# Side-chain swaps in a nanobody against a RelE family toxin

The target is a type II toxin-antitoxin system RelE family toxin from uncultured Tessaracoccus sp.

Target sequence: MAWTIEFTTKAAKAFRKLDKPVQRRIATFLRDVADGEPRRKGKPLKADLAGLWRWPVGDWRVVANLEDDVLLILVVDVDHRSRVYTQ

Starting nanobody, numbered sequentially along the chain: QVQLVESGGGLVQPGGSLRLSCAASGFTVSSYLMAWFRQAPGKEREGVSWLESGTGSTTYVDSVKDRFTISRHNANNTVYLQMNMLKPEDTAIYYCAAIRANFRSDLPELYDYWGQGTQVTVSS

Every structure and effect described here is a computational prediction, not a measurement.

## CDR2 and CDR1

Assuming the binder acquires leucine in place of Glu52, its complex with the target is predicted to be about as stable as before. This CDR2 glutamate has no steady contact, and leucine only grazes the target's Thr4. The binder's Leu107 and Leu110 lose some packing, at no evident net cost. The starting design remains the parent, the design on which the next swap is made.

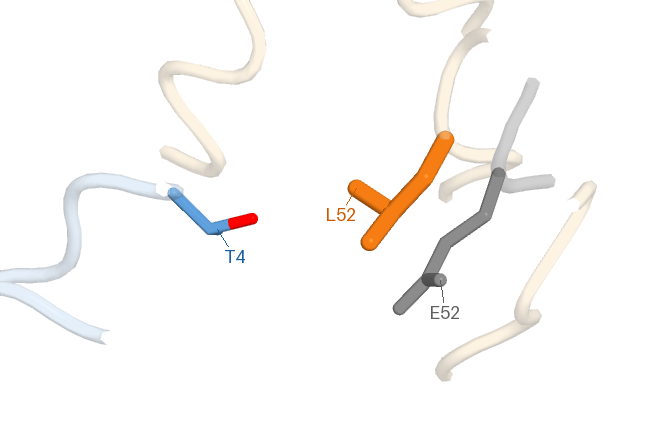
Leucine in place of Glu52 beside the target's Thr4, with the old side chain gray, the new one orange and target residues blue. Throughout, dashed lines are the polar contacts of just the one model drawn; only those that persist from model to model count as bonds in the text.

The mutant with phenylalanine in place of Val29 is predicted to grip the target far more tightly. Neither side chain at this CDR1 position makes steady contact. The gains appear in CDR3, where Asn102 hydrogen-bonds to the backbone of the target's Trp3, and Asp106 and Glu109 form salt bridges with the target's Arg16 and Arg24, respectively. The larger ring may help settle the binding loops indirectly. This mutant becomes the parent.

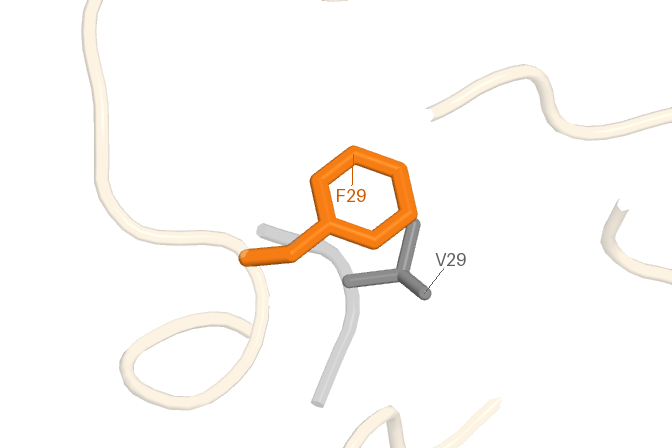
Phenylalanine in place of Val29, with no target residue near enough to draw.

## The flanks of CDR3, with CDR2

For predicted binding, glutamate in place of Ile99 is very harmful. Isoleucine has no steady contact here, whereas glutamate forms a salt bridge with the target's Arg31. Despite some other gains, the binder's Arg100 loses its bridge to the target's Asp35, and the recent Asn102 and Asp106 links disappear. The binder's Asp112 already pairs with that arginine in the parent, so another acid may disturb more than it adds. The swap is dropped.

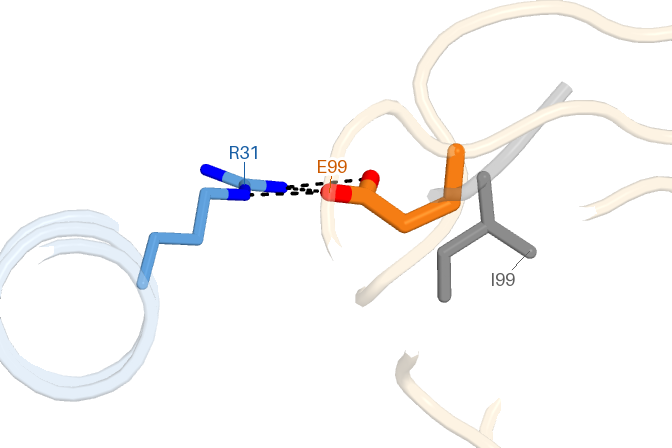
Glutamate in place of Ile99, with the target's Arg31.

With arginine in place of Tyr111, affinity is estimated to be far below the parent's. This CDR3 tyrosine only brushes the target's Arg31, and the mutant cannot be placed reliably on the target. Repulsion between the arginines or loss of the ring's support for the loop could be responsible. Tyrosine stays.

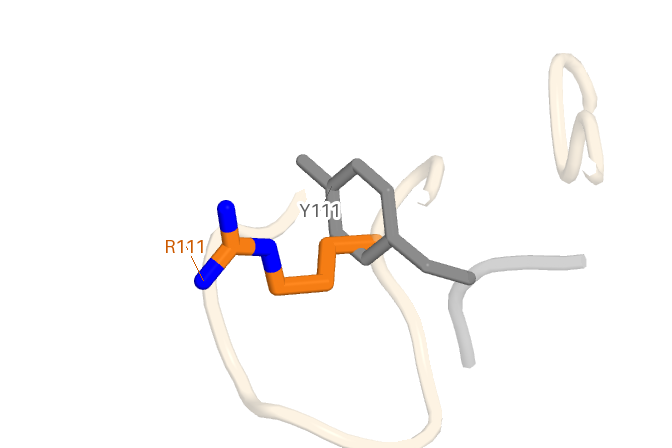
Arginine in place of Tyr111, with no target residue close enough to show.

For leucine in place of Glu52, asparagine in place of Gly54 and glutamate in place of Ile99 together, the predicted verdict is strongly unfavorable. None of the original residues has a steady contact. Now Leu52 rests against the target's Thr4, Asn54 hydrogen-bonds to that threonine and the target's Ala2 backbone, and Glu99 pairs with the target's Arg31. The binder's Arg100 bridge and Asn102 side-chain hydrogen bond are lost again, as with Glu99 alone. The CDR2 contacts apparently cannot compensate, and the parent stands.

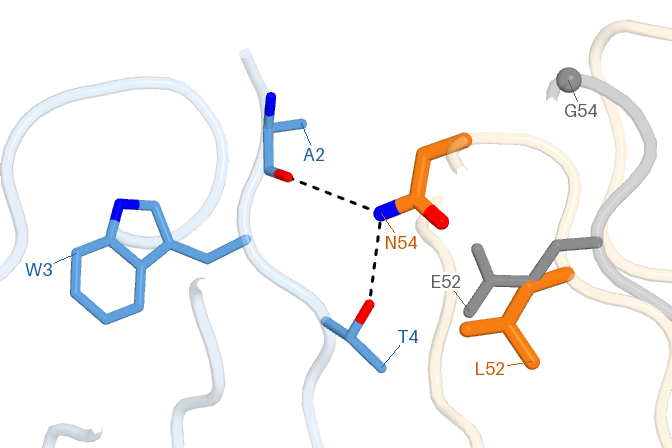
Asparagine in place of Gly54 and leucine in place of Glu52 near the target's Ala2, Trp3 and Thr4, with the old binder overlaid on the new pose.

With asparagine in place of Gly54, valine in place of Pro108 and alanine in place of Asp112, the modelled grip is far looser. The binder docks differently, and positions 54 and 108 still lack steady contacts. Position 112 gives up its salt bridge with the target's Arg31 and merely skims the target's Thr4 and Ile5. Lost charge pairing and altered loop shape are both plausible causes, and none of the swaps is kept.

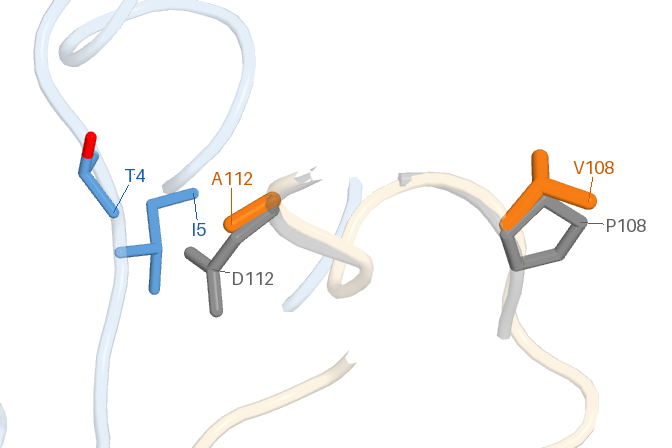
Alanine in place of Asp112 and valine in place of Pro108 with the target's Thr4 and Ile5, the old binder overlaid on the new pose.

## CDR3 along the target's strand and helix

If the binder takes arginine in place of Asn102, the complex is expected to be much less stable. Asparagine lies along a target strand, bonding backbone to backbone with the target's Ile5 and through its side chain to the target's Trp3 backbone. The mutant has no dependable pose, perhaps because a long, charged side chain fits poorly so close to the strand. Asparagine stays.

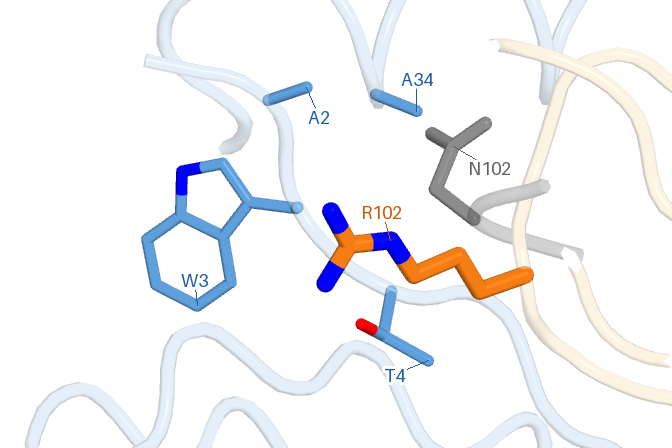
Arginine in place of Asn102, overlaid on the earlier pose near the target's Ala2, Trp3, Thr4 and Ala34.

The form with lysine in place of Arg100 is predicted to hold the target less tightly. Lysine keeps the positive charge, yet lies against the target's Arg31 instead of bridging to the target's Asp35. The binder's Asn102 picks up a hydrogen bond to that aspartate, but its Asp106 and Glu109 lose their salt bridges. Matching the charge does not preserve the contacts, and the swap is discarded.

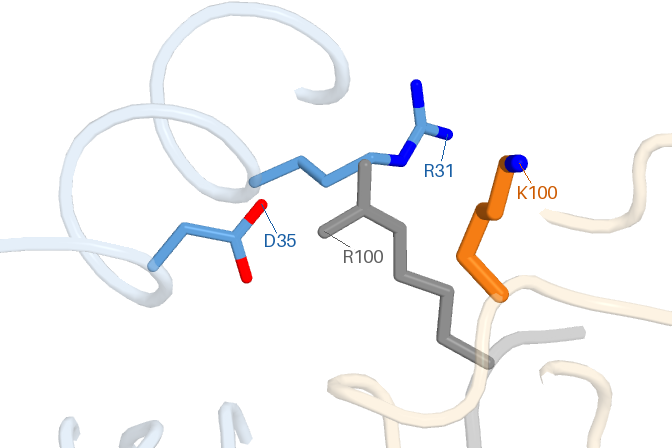
Lysine in place of Arg100, with the target's Arg31 and Asp35.

For binding, tyrosine in place of Arg100 is computed to be severely detrimental. The neutral ring cannot reproduce the salt bridge with the target's Asp35, and no reliable pose emerges. Its rigid bulk may be hard to accommodate beside this helix. The parent is unchanged.

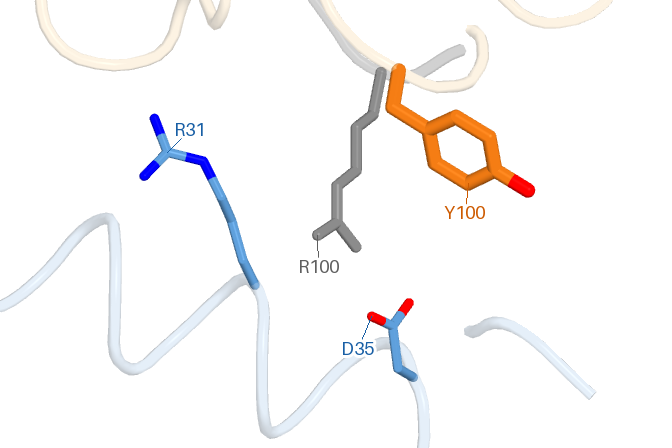
Tyrosine in place of Arg100, overlaid on the earlier pose with the target's Arg31 and Asp35.

With phenylalanine in place of Asn102, serine in place of Arg104 and histidine in place of Asp112, estimated affinity falls far below the parent's. In the parent, Asn102 and Arg104 both bond to the target's Ile5 backbone, while Arg104 and Asp112 pair with the target's Glu6 and Arg31, respectively. All these links vanish in a different pose, where Phe102 has no steady contact and Ser104 and His112 touch only lightly. No single swap can be blamed, and all are dropped.

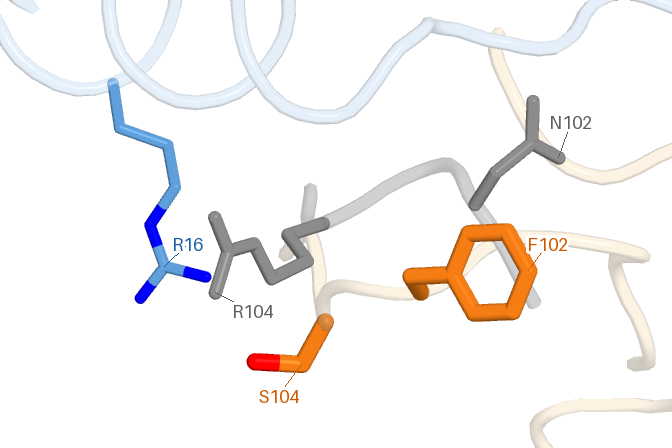
Serine in place of Arg104 and phenylalanine in place of Asn102 with the target's Arg16, the old binder overlaid on the new pose.

For glycine in place of Arg100, the computed verdict is favorable. The bridge to the target's Asp35 goes, and glycine scarcely meets the target's Arg31. Elsewhere the binder's Asn102 and Phe103 settle against the target's Ala34 and Ala27, respectively, and framework Glu44 replaces Asp106 in pairing with the target's Arg16, though other contacts lapse. The Asp35 bridge thus looks dispensable. Glycine may let the loop adjust where lysine and tyrosine get in the way. This mutant becomes the parent.

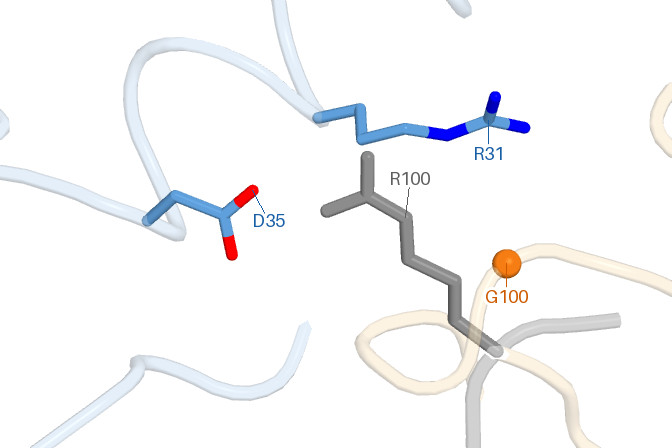
Glycine in place of Arg100, with the target's Arg31 and Asp35.

With phenylalanine in place of Asn102, methionine in place of Arg104 and glutamine in place of Glu109, the predicted grip is much looser. The pose changes, and positions 102 and 104 lose all steady contact, including their strand pairing. Position 109 leaves the target's Arg16 and Gln23 for its Ala27, Thr28 and Arg31, hydrogen-bonding to the latter two. These new bonds seem a poor substitute for the strand, and the parent is retained.

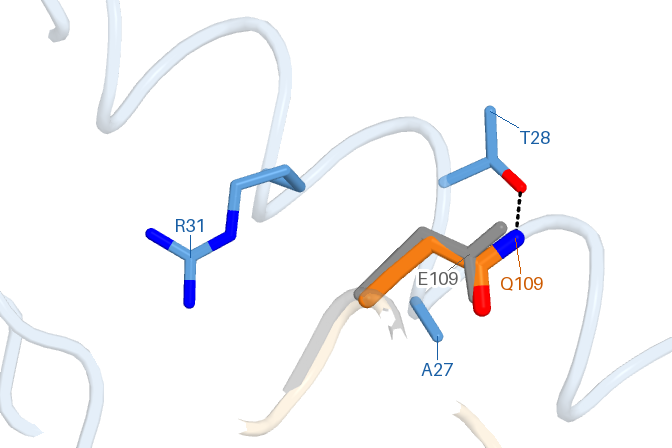
Glutamine in place of Glu109 with the target's Ala27, Thr28 and Arg31, the old binder overlaid on the new pose.

Should the Gly100 parent acquire glutamate in place of Ile99, the complex is predicted to be far less stable. The isoleucine again has no steady contact to lose, but this time the mutant has no trustworthy pose. Since Arg100 is already gone, disruption of its salt bridge cannot be the whole explanation for glutamate's cost. Crowding of negative charge with the binder's Asp112 remains possible. The swap is rejected.

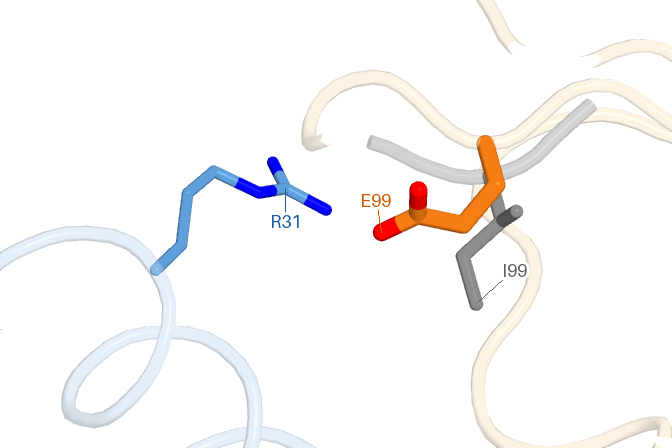
Glutamate in place of Ile99, overlaid on the earlier pose with the target's Arg31.

The binder with alanine in place of Asn102 is modelled as gripping far less tightly. Alanine keeps the backbone bond and packing with the target's Ile5, but loses the hydrogen bond to the target's Trp3 and the contact with its Ala34, and the pose shifts. Given that larger replacements also fare badly, asparagine's compact, polar shape probably suits this spot. It stays.

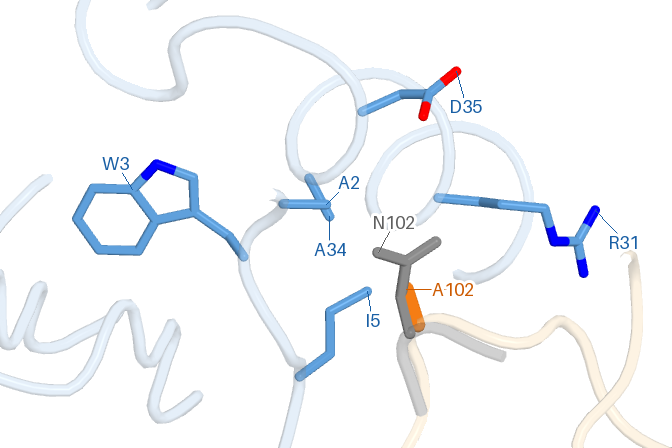
Alanine in place of Asn102, among the target's Ala2, Trp3, Ile5, Arg31, Ala34 and Asp35.

## CDR3 around the target's Arg31

For predicted binding, alanine in place of Asp112 is highly damaging. Aspartate's salt bridge with the target's Arg31 disappears, and alanine makes no steady contact. Because this swap is made alone, it suggests that the arginine needs an acidic partner. The parent keeps Asp112.

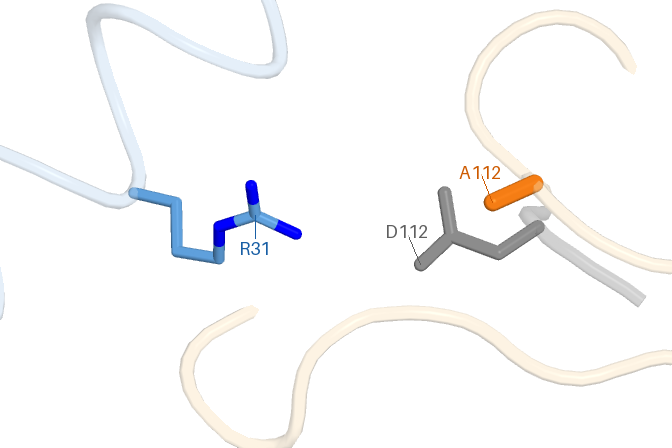
Alanine in place of Asp112, with the target's Arg31.

With lysine in place of Arg104, asparagine in place of Leu110 and glutamate in place of Asp112, affinity is estimated to be much lower than the parent's. No credible pose is found. The swaps at 104 and 112 preserve charge but alter the side chains that meet the target's Glu6 and Arg31. Meanwhile a polar group replaces the leucine that nestles against the target's Phe7 and Phe15. Any of these could matter, and none is carried forward.

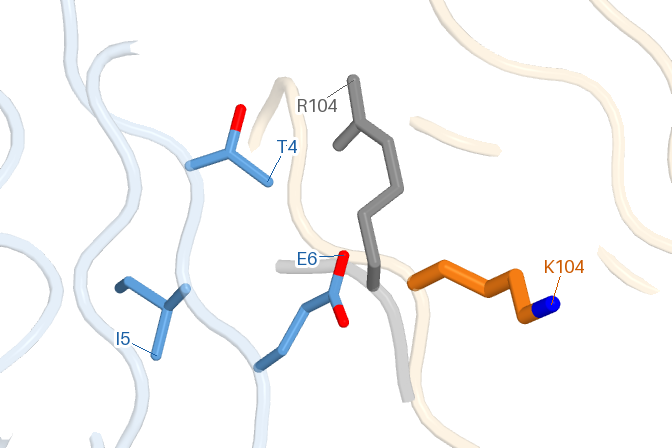
Lysine in place of Arg104, overlaid on the earlier pose with the target's Thr4, Ile5 and Glu6.

For aspartate in place of Ile99, arginine in place of Gly100 and alanine in place of Asp112 together, the predicted verdict is favorable. Position 99, previously without steady contact, takes over the salt bridge to the target's Arg31, which Ala112 only grazes. Where glycine barely reached the target, the restored Arg100 bridges to its Asp32 and Asp35 and lies against its Arg31 despite the like charge. The binder's Glu52 gains a hydrogen bond to the target's Thr4, while Glu44 loses its bridge and Asn102 its link to the target's Trp3.

Relocating the acid may explain why Ala112 is tolerated now, and why adding Glu99 with Asp112 still present was costly. Aspartate's shorter reach could also matter, and the swaps' separate contributions are unknown. All three are kept.

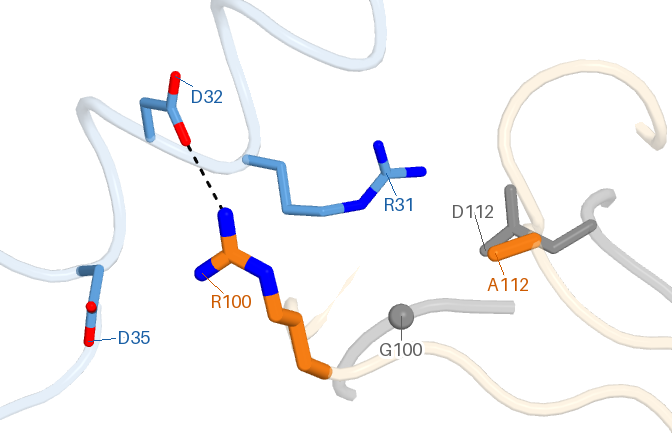
Arginine in place of Gly100 and alanine in place of Asp112, with the target's Arg31, Asp32 and Asp35.

## What this target wants from a binder

That mutant is the best design overall, with a confidently modelled interface and far stronger predicted binding than the start. It differs from the starting nanobody by Phe29, Asp99 and Ala112.

Final sequence: QVQLVESGGGLVQPGGSLRLSCAASGFTFSSYLMAWFRQAPGKEREGVSWLESGTGSTTYVDSVKDRFTISRHNANNTVYLQMNMLKPEDTAIYYCAADRANFRSDLPELYAYWGQGTQVTVSS

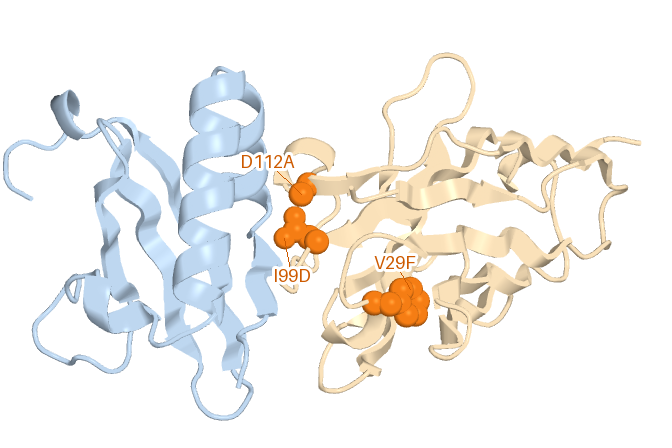
The whole final complex, with the target pale blue, the binder pale orange and side chains that differ from the start as orange spheres.

The predictions favor a CDR3 that pairs with the target's strand at Ile5, using compact, polar Asn102 and an Arg104 that also reaches the target's Glu6. The binder's Phe103, Leu107 and Leu110 cover a hydrophobic surface that includes the target's Ile5, Phe7, Phe15, Ala27 and Leu30. The case for keeping these three and Arg104 rests mainly on their contacts, since none is swapped alone.

The target's Arg31 appears to want an acidic partner, either the binder's Asp112 or, together with Arg100 and Ala112, its Asp99. Binder position 100 accepts glycine, or an arginine that reaches the target's helix aspartates. Away from direct contact, the predictions strongly favor phenylalanine over valine at binder position 29.

They disfavor leaving the target's Arg31 unpaired, and on the binder they disfavor glutamate at 99 alongside Asp112, lysine or tyrosine at 100, arginine at 111, and every tested replacement of Asn102.